Burying a patch of greasy side chains is harder when charged ones sit among them, because a binder must shut water out of the former without stranding the latter. That was the problem on the putative transcriptional regulatory protein pdtaR from a Methylibium species, where a mostly helical site mixed leucines and valines with arginines and glutamines. All structures and binding effects here were computed, not measured, and could be mistaken.

Target sequence: MTAYVVAGLAPERIKPVLDVALARFQHEEALRRELADARTQLSDRKLIDRAKGLLMSRQQLSEDEAYARLRKTAMDRGLRVAEVAQRLIDVADMLG

Starting minibinder, 63 residues: SEEEKEEVFEEIIELLIKLMDSKDPKEKKEYVEKIIEIIEKYGISEDDEFESYKVVADIFANP

This is the structural model for those sequences.
């Protein structure tokens, strides 16, 4: 009894396992991306709502007027509306 | 230098407070012009903090 057959790591036996692992990884990455996008959208909405409220109270603006100012500044400076809102909130919080 | 930035920062903050509380379009325009002039005069436009001040000045200056 001197002959051993060493079971090789044949590609046809390994590939299905690797394919499943890759698919699972890709699915998990897609889910992480979707969750990150959803969190960003919620955060942006909260920032814009706070910024509108600040403008409405400080400058006696309607909600539509407050949003229009944020949008115009965003367009003029090439920024997202949420970033303009964030900058306003940060400065206002610093002022106290 | 940090000392120059703090002096410039304090001056800008005072103008921002006046701007945010002003409802007179002529006053708002004057405050905005002073804020921008100070930022540009001291050559500190690369600082993200001063970019925020420019953005805020624009928000409040528009009628």
């Amino acid at each position: 009894m001197t002959a051993y057959v060493v079971a090789g790591l044949a590609p046809e036996r390994i590939k299905p396992v690797l394919d499943v692992a890759l698919a699972r990884f890709q699915h998990e990455e897609a889910l992480r991306r979707e969750l990150a996008d959803a969190r960003t959208q919620l955060s942006d909405r909260k920032l814009i709502d706070r910024a509108k409220g600040l403008l409405m109270s400080r400058q006696q603006l309607s909600e539509d007027e407050a949003y229009a100012r944020l949008r115009k500044t965003a367009m003029d400076r090439g920024l997202r509306v949420a970033e303009v809102a964030q900058r306003l909130i940060d400065v206002a919080d610093m002022l106290g | 230098s940090e000392e120059e930035k703090e002096e410039v920062f304090e001056e800008i903050i005072e103008l921002l407070i006046k701007l945010m509380d002003s409802k007179d379009p002529k006053e708002k325009k004057e405050y905005v012009e002073k804020i921008i002039e100070i930022i540009e005069k001291y050559g500190i436009s690369e600082d993200d903090e001063f970019e925020s001040y420019k953005v805020v000045a624009d928000i409040f200056a528009n009628p």

The binder met the target mainly through its first and third helices, and each candidate was compared with the working design, the best one so far.

The first mutation, D58N, took the charge off the binder's Asp58, which formed a salt bridge from helix 3 to target Arg77. It was predicted to be very harmful, and no reliable bound arrangement emerged. Asparagine is nearly the same size as aspartate, so the missing negative charge was the likely cause.

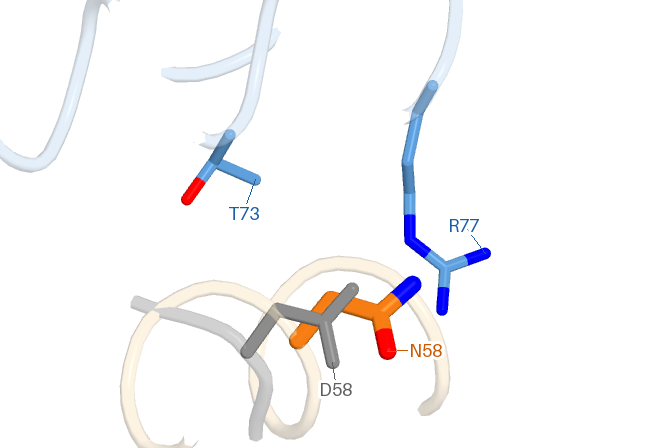
D58N laid onto the earlier pose near target Thr73 and Arg77, with the old side chain gray, the new one orange and target residues blue. Only one of the repeated predictions is pictured each time, with dashes for its possible hydrogen bonds; the text counts only contacts that most of the models share.

K54D reversed the charge of the binder's Lys54, a helix 3 residue that only grazed target Arg77. This candidate came out far behind in the prediction and could not be placed with confidence. An acid near an arginine sounds attractive, and the contacts did not explain the result, though aspartate's poor fit in helices may have contributed.

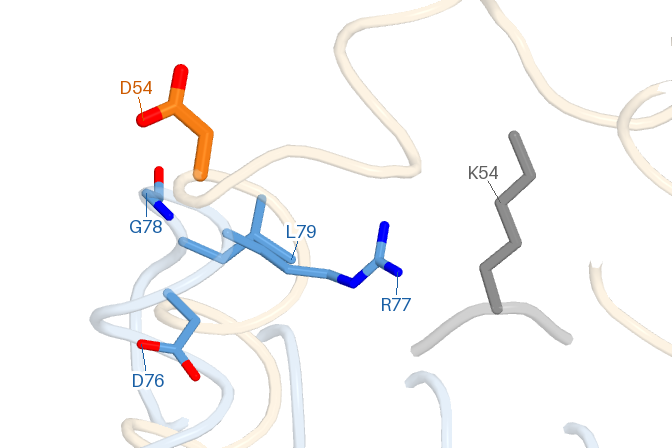
K54D overlaid on the earlier pose, beside target Asp76, Arg77 and Leu79.

The binder's Phe60, late in helix 3, rested against target Leu55, Gln59 and Leu88 and made a backbone hydrogen bond to Arg69. Swapping it for glutamine, F60Q, was expected to reduce affinity sharply. The binding geometry became uncertain, probably because a polar amide could not cover the leucines as an aromatic ring did.

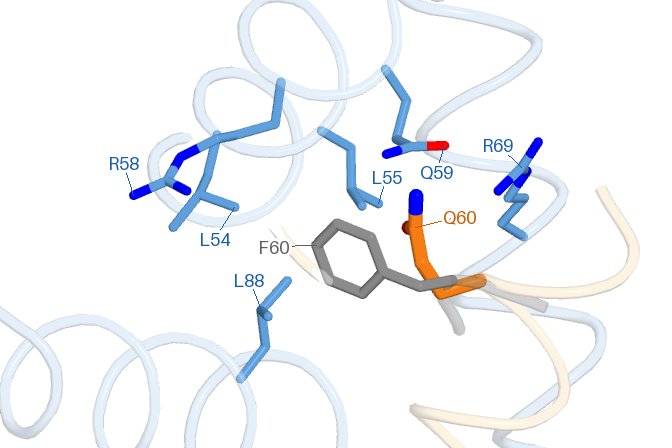
F60Q on the earlier pose, among target Leu55, Gln59, Arg69 and Leu88.

K23L changed the loop after the binder's first helix, where Lys23 leaned on target Gln60. The predicted effect was strongly positive, and this became the working design. Leu23 lay against both Gln59 and Gln60 of the target. A branched, uncharged side chain plausibly covered the carbon portions of those glutamines better, with no charge to keep hydrated.

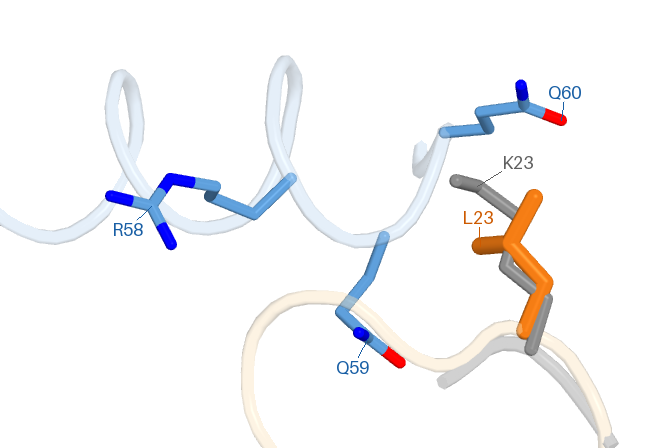
K23L beside target Arg58, Gln59 and Gln60.

In binder helix 2, Lys28 hydrogen-bonded to target Gln59 while sitting near the like charge of Arg69. K28H was predicted to be helpful and was carried forward with K23L. Histidine kept the hydrogen bond and, being mostly neutral, probably eased the repulsion. Elsewhere, binder Leu16 reached target Leu95, while binder Phe60 lost touch with target Leu55.

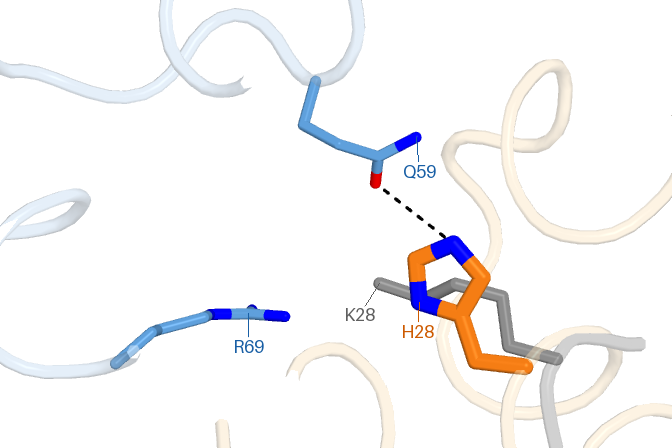
K28H with target Gln59 and Arg69.

I59L moved a branch point in binder helix 3. Ile59 nestled among target Leu55, Arg69, Thr73, Val84 and Leu88, with a backbone hydrogen bond to Arg69. The candidate came out behind in the prediction. Leucine kept most of these contacts but traded target Leu55 for Leu70, suggesting that this pocket was sensitive to shape as well as greasiness.

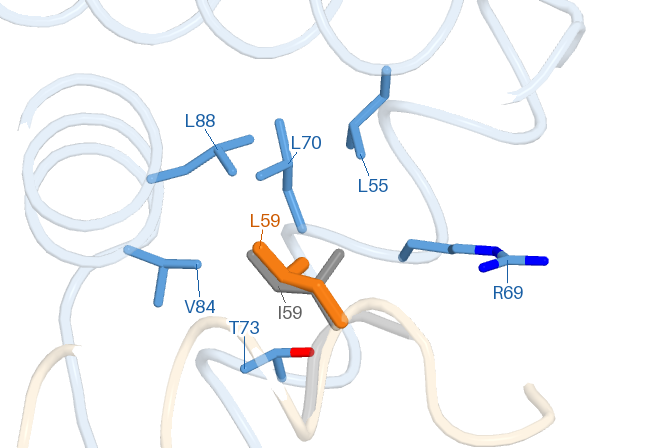
I59L among target Leu55, Arg69, Leu70, Thr73, Val84 and Leu88.

F60D put an acid in place of the binder's Phe60, which in the working design lay against target Gln59. The predicted effect was strongly negative, with no dependable placement on the target. As with glutamine, a smaller polar group seemed a poor substitute for the ring's broad nonpolar surface.

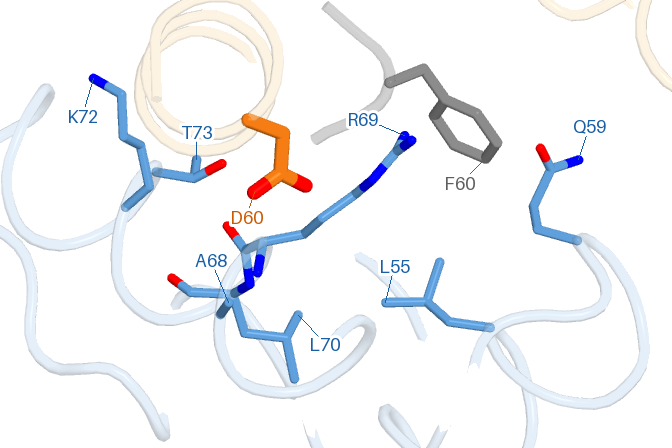
F60D superimposed on the earlier pose, near target Leu55, Gln59 and Arg69.

Ser52 in binder helix 3 both touched and hydrogen-bonded to target Arg87. Lengthening it to lysine, S52K, was expected to reduce affinity. Lys52 reached target Arg87 and Val91, but the hydrogen bond disappeared, as did the salt bridge from binder Asp48 to Arg87. A long, positive side chain was probably an awkward neighbor for the arginine.

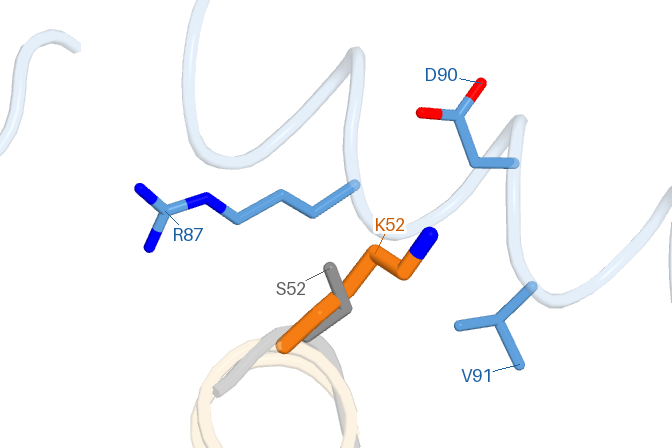
S52K beside target Arg87, Asp90 and Val91.

N62S shortened Asn62 in the binder's tail, which touched target Lys72 and hydrogen-bonded to Thr73 and, through the backbone, Arg69. It was predicted to be harmless, and the working design stayed as it was. Ser62 held no lasting contact, so those interactions apparently contributed little overall.

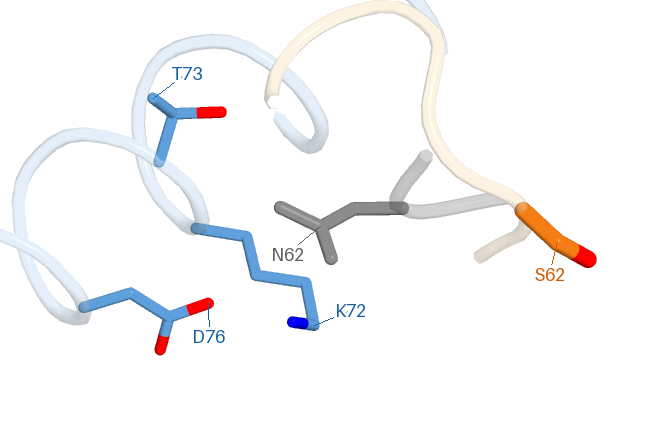
N62S with target Lys72, Thr73 and Asp76.

V55A trimmed the binder's Val55, which pressed from helix 3 against target Val84 and Arg87. In the prediction it fell far behind, and its position on the target was unsettled. Alanine suits helices well, so the likelier problem was a gap left in the nonpolar packing.

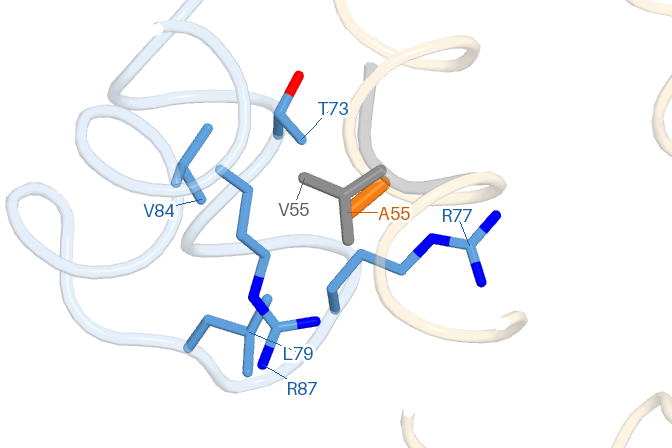
V55A among target Arg77, Leu79, Val84 and Arg87.

K54L offered a nonpolar replacement for the binder's Lys54, still at the fringe of target Arg77. Predicted affinity was about unchanged, and the mutation was not kept. Leucine likewise only brushed the arginine. The positive charge thus seemed dispensable, which pointed to aspartate itself as the trouble in K54D.

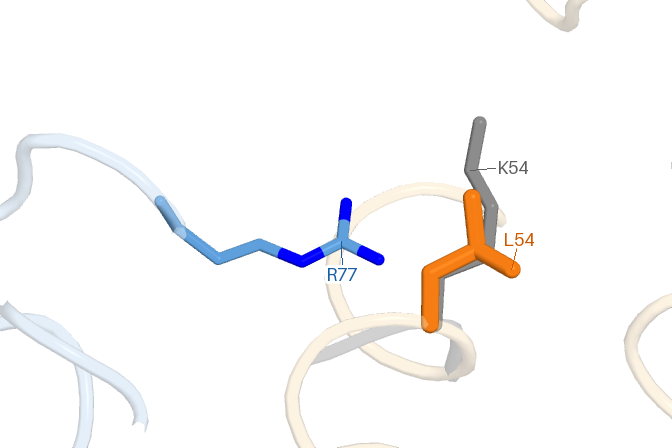
K54L next to target Arg77.

The binder's loop residue Ser22 made a backbone hydrogen bond to target Gln59. For S22K, the predicted effect was negative. That bond survived, and binder Phe9 even gained contact with target Met94, so the contacts offered no explanation. Perhaps serine better supported the loop's shape.

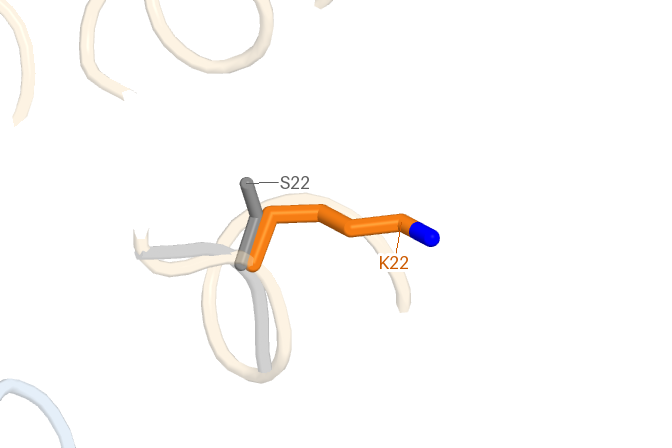
S22K, with no target residue close enough to be drawn.

I13V removed a carbon from Ile13 in binder helix 1, which lay across target Met94 and Leu95. It came out level in the prediction and was not adopted. Valine only skimmed those residues, but binder Phe9 settled against Met94, possibly making up the difference.

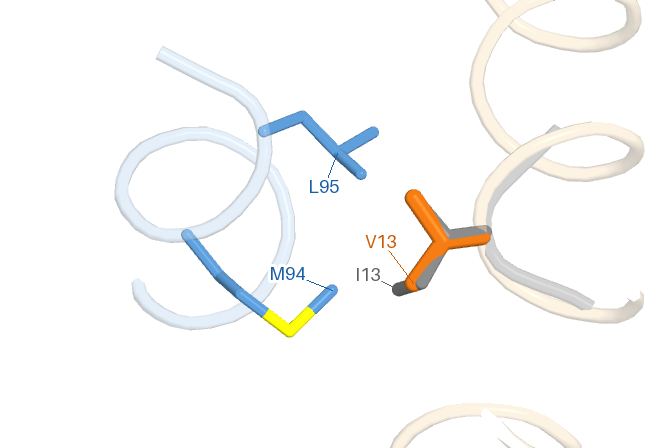
I13V facing target Met94 and Leu95.

D48P placed a proline early in binder helix 3, where Asp48 formed a salt bridge with target Arg87. The mutation was predicted to be harmless, though it brought no gain and was left out. Pro48 made no persistent contact, and binder Ser52 also lost its hydrogen bond to Arg87. Either these polar links mattered little, or new packing compensated, with binder Val55 meeting target Leu79 and binder Val56 meeting Arg87.

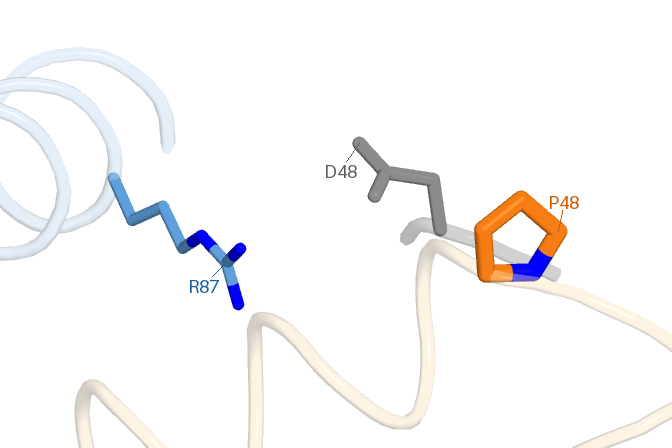
D48P near target Arg87.

Met20 in binder helix 1 lay against target Arg58 and Ala92, with a backbone hydrogen bond to Gln59. M20E was expected to reduce affinity greatly. Glutamate kept the backbone bond and added a salt bridge to Arg58, but it lost Ala92, and binder Ile17 parted from target Leu95. The new charge pair apparently could not repay the lost nonpolar contact and the cost of drawing an acid out of water.

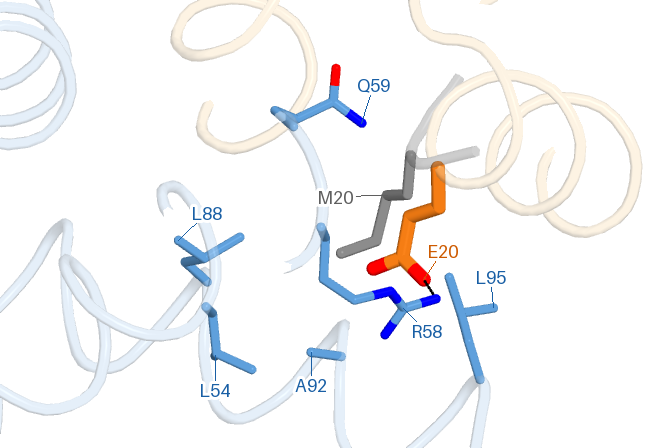
M20E among target Arg58, Gln59, Ala92 and Leu95.

I59Y brought an aromatic ring to the binder's Ile59, in the pocket lined by target Leu55, Thr73, Val84 and Leu88. This was predicted to be severely harmful, and no trustworthy complex resulted. Tyrosine was probably too bulky for a space that had already disfavored leucine.

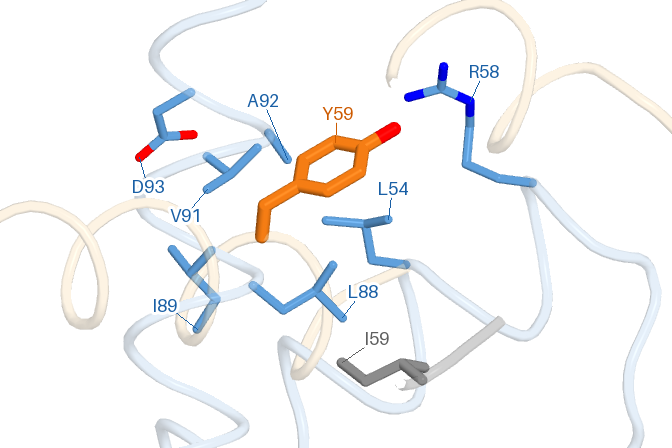
I59Y laid onto the earlier pose, with target Leu54, Arg58, Leu88 and Val91.

S52P replaced the binder's Ser52, the hydrogen-bonding partner of target Arg87, with proline. The prediction put it behind the working design. Pro52 made only glancing contact with target Arg87 and Val91, and Arg87 switched its salt bridge from binder Asp48 to Glu51. Both replacements of Ser52 had lost the hydrogen bond, but so had the harmless D48P, so poor fit or a strained helix seemed the better explanation.

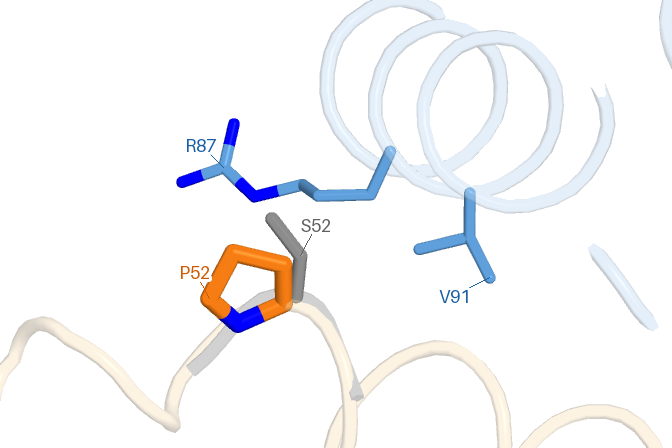
S52P beside target Arg87 and Val91.

N62P put proline in the binder's tail, replacing the Asn62 that contacted target Arg69, Lys72 and Thr73. It was expected to enhance affinity and joined the working design. Pro62 had no stable contact itself, but binder Val55, Val56 and Phe60 gained packing against target Leu79, Arg87 and Leu55, respectively, while binder Leu16 left target Leu95. Since serine had shed the same tail contacts without benefit, proline's stiffness may have helped seat the neighboring helix.

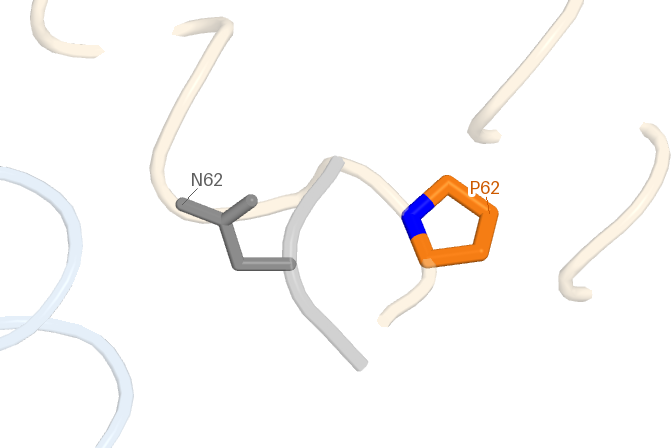
N62P with the old binder laid onto the new pose and no target residue near enough to be drawn.

I59K introduced a charge at the binder's Ile59, which remained surrounded by target Leu55, Thr73, Val84 and Leu88. The predicted effect was large and negative, leaving no convincing way to dock. Burying lysine among nonpolar groups, close to target Arg69, was presumably too costly.

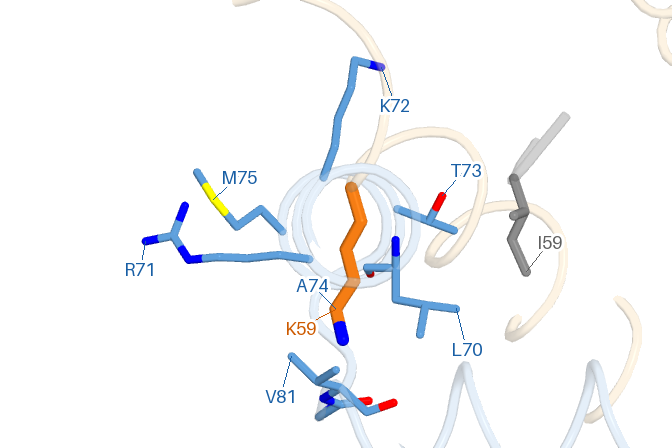
I59K overlaid on the earlier pose, near target Leu70, Thr73 and Val81.

The best design overall carried K23L/K28H/N62P. It came out far ahead of the starting binder in the prediction, with a confidently modelled interface.

Final sequence: SEEEKEEVFEEIIELLIKLMDSLDPKEHKEYVEKIIEIIEKYGISEDDEFESYKVVADIFAPP

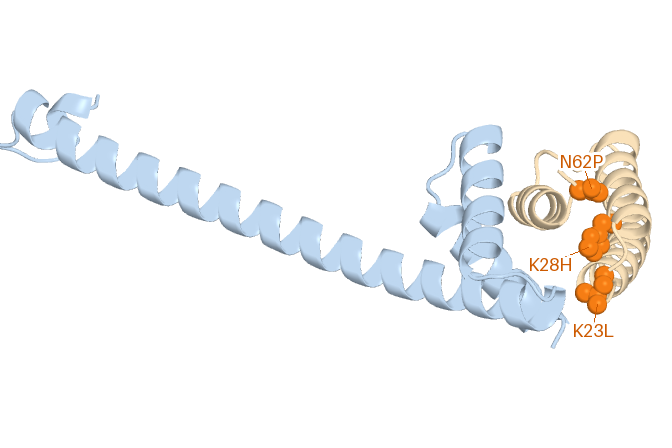
The whole final complex, with the target pale blue, the binder pale orange and the side chains that differ from the start as orange spheres.

The predictions favored a closely fitted nonpolar face on binder helix 3: valine at 55, isoleucine at 59 and phenylalanine at 60, together covering target Leu55, Leu79, Val84 and Leu88. Binder Tyr53 and Val56 extended that face but were never varied. Alongside it, the predictions preferred an acid at binder position 58 to pair with target Arg77, a small serine at 52, and methionine at 20 to reach target Ala92.

The predicted gains came around the binder's edges, from leucine at 23 against the target's glutamines, a mostly neutral hydrogen-bonding residue at 28, and proline at 62. Binder positions 13 and 48 tolerated the replacements tried, and 54 accepted leucine. The changes to avoid were shrinking Val55, reshaping Ile59, neutralizing Asp58, putting lysine at 22 or 52, and placing proline at 52 or aspartate at 54. The predictions also weighed heavily against polar or charged side chains at 20, 59 and 60, even when one offered a new salt bridge.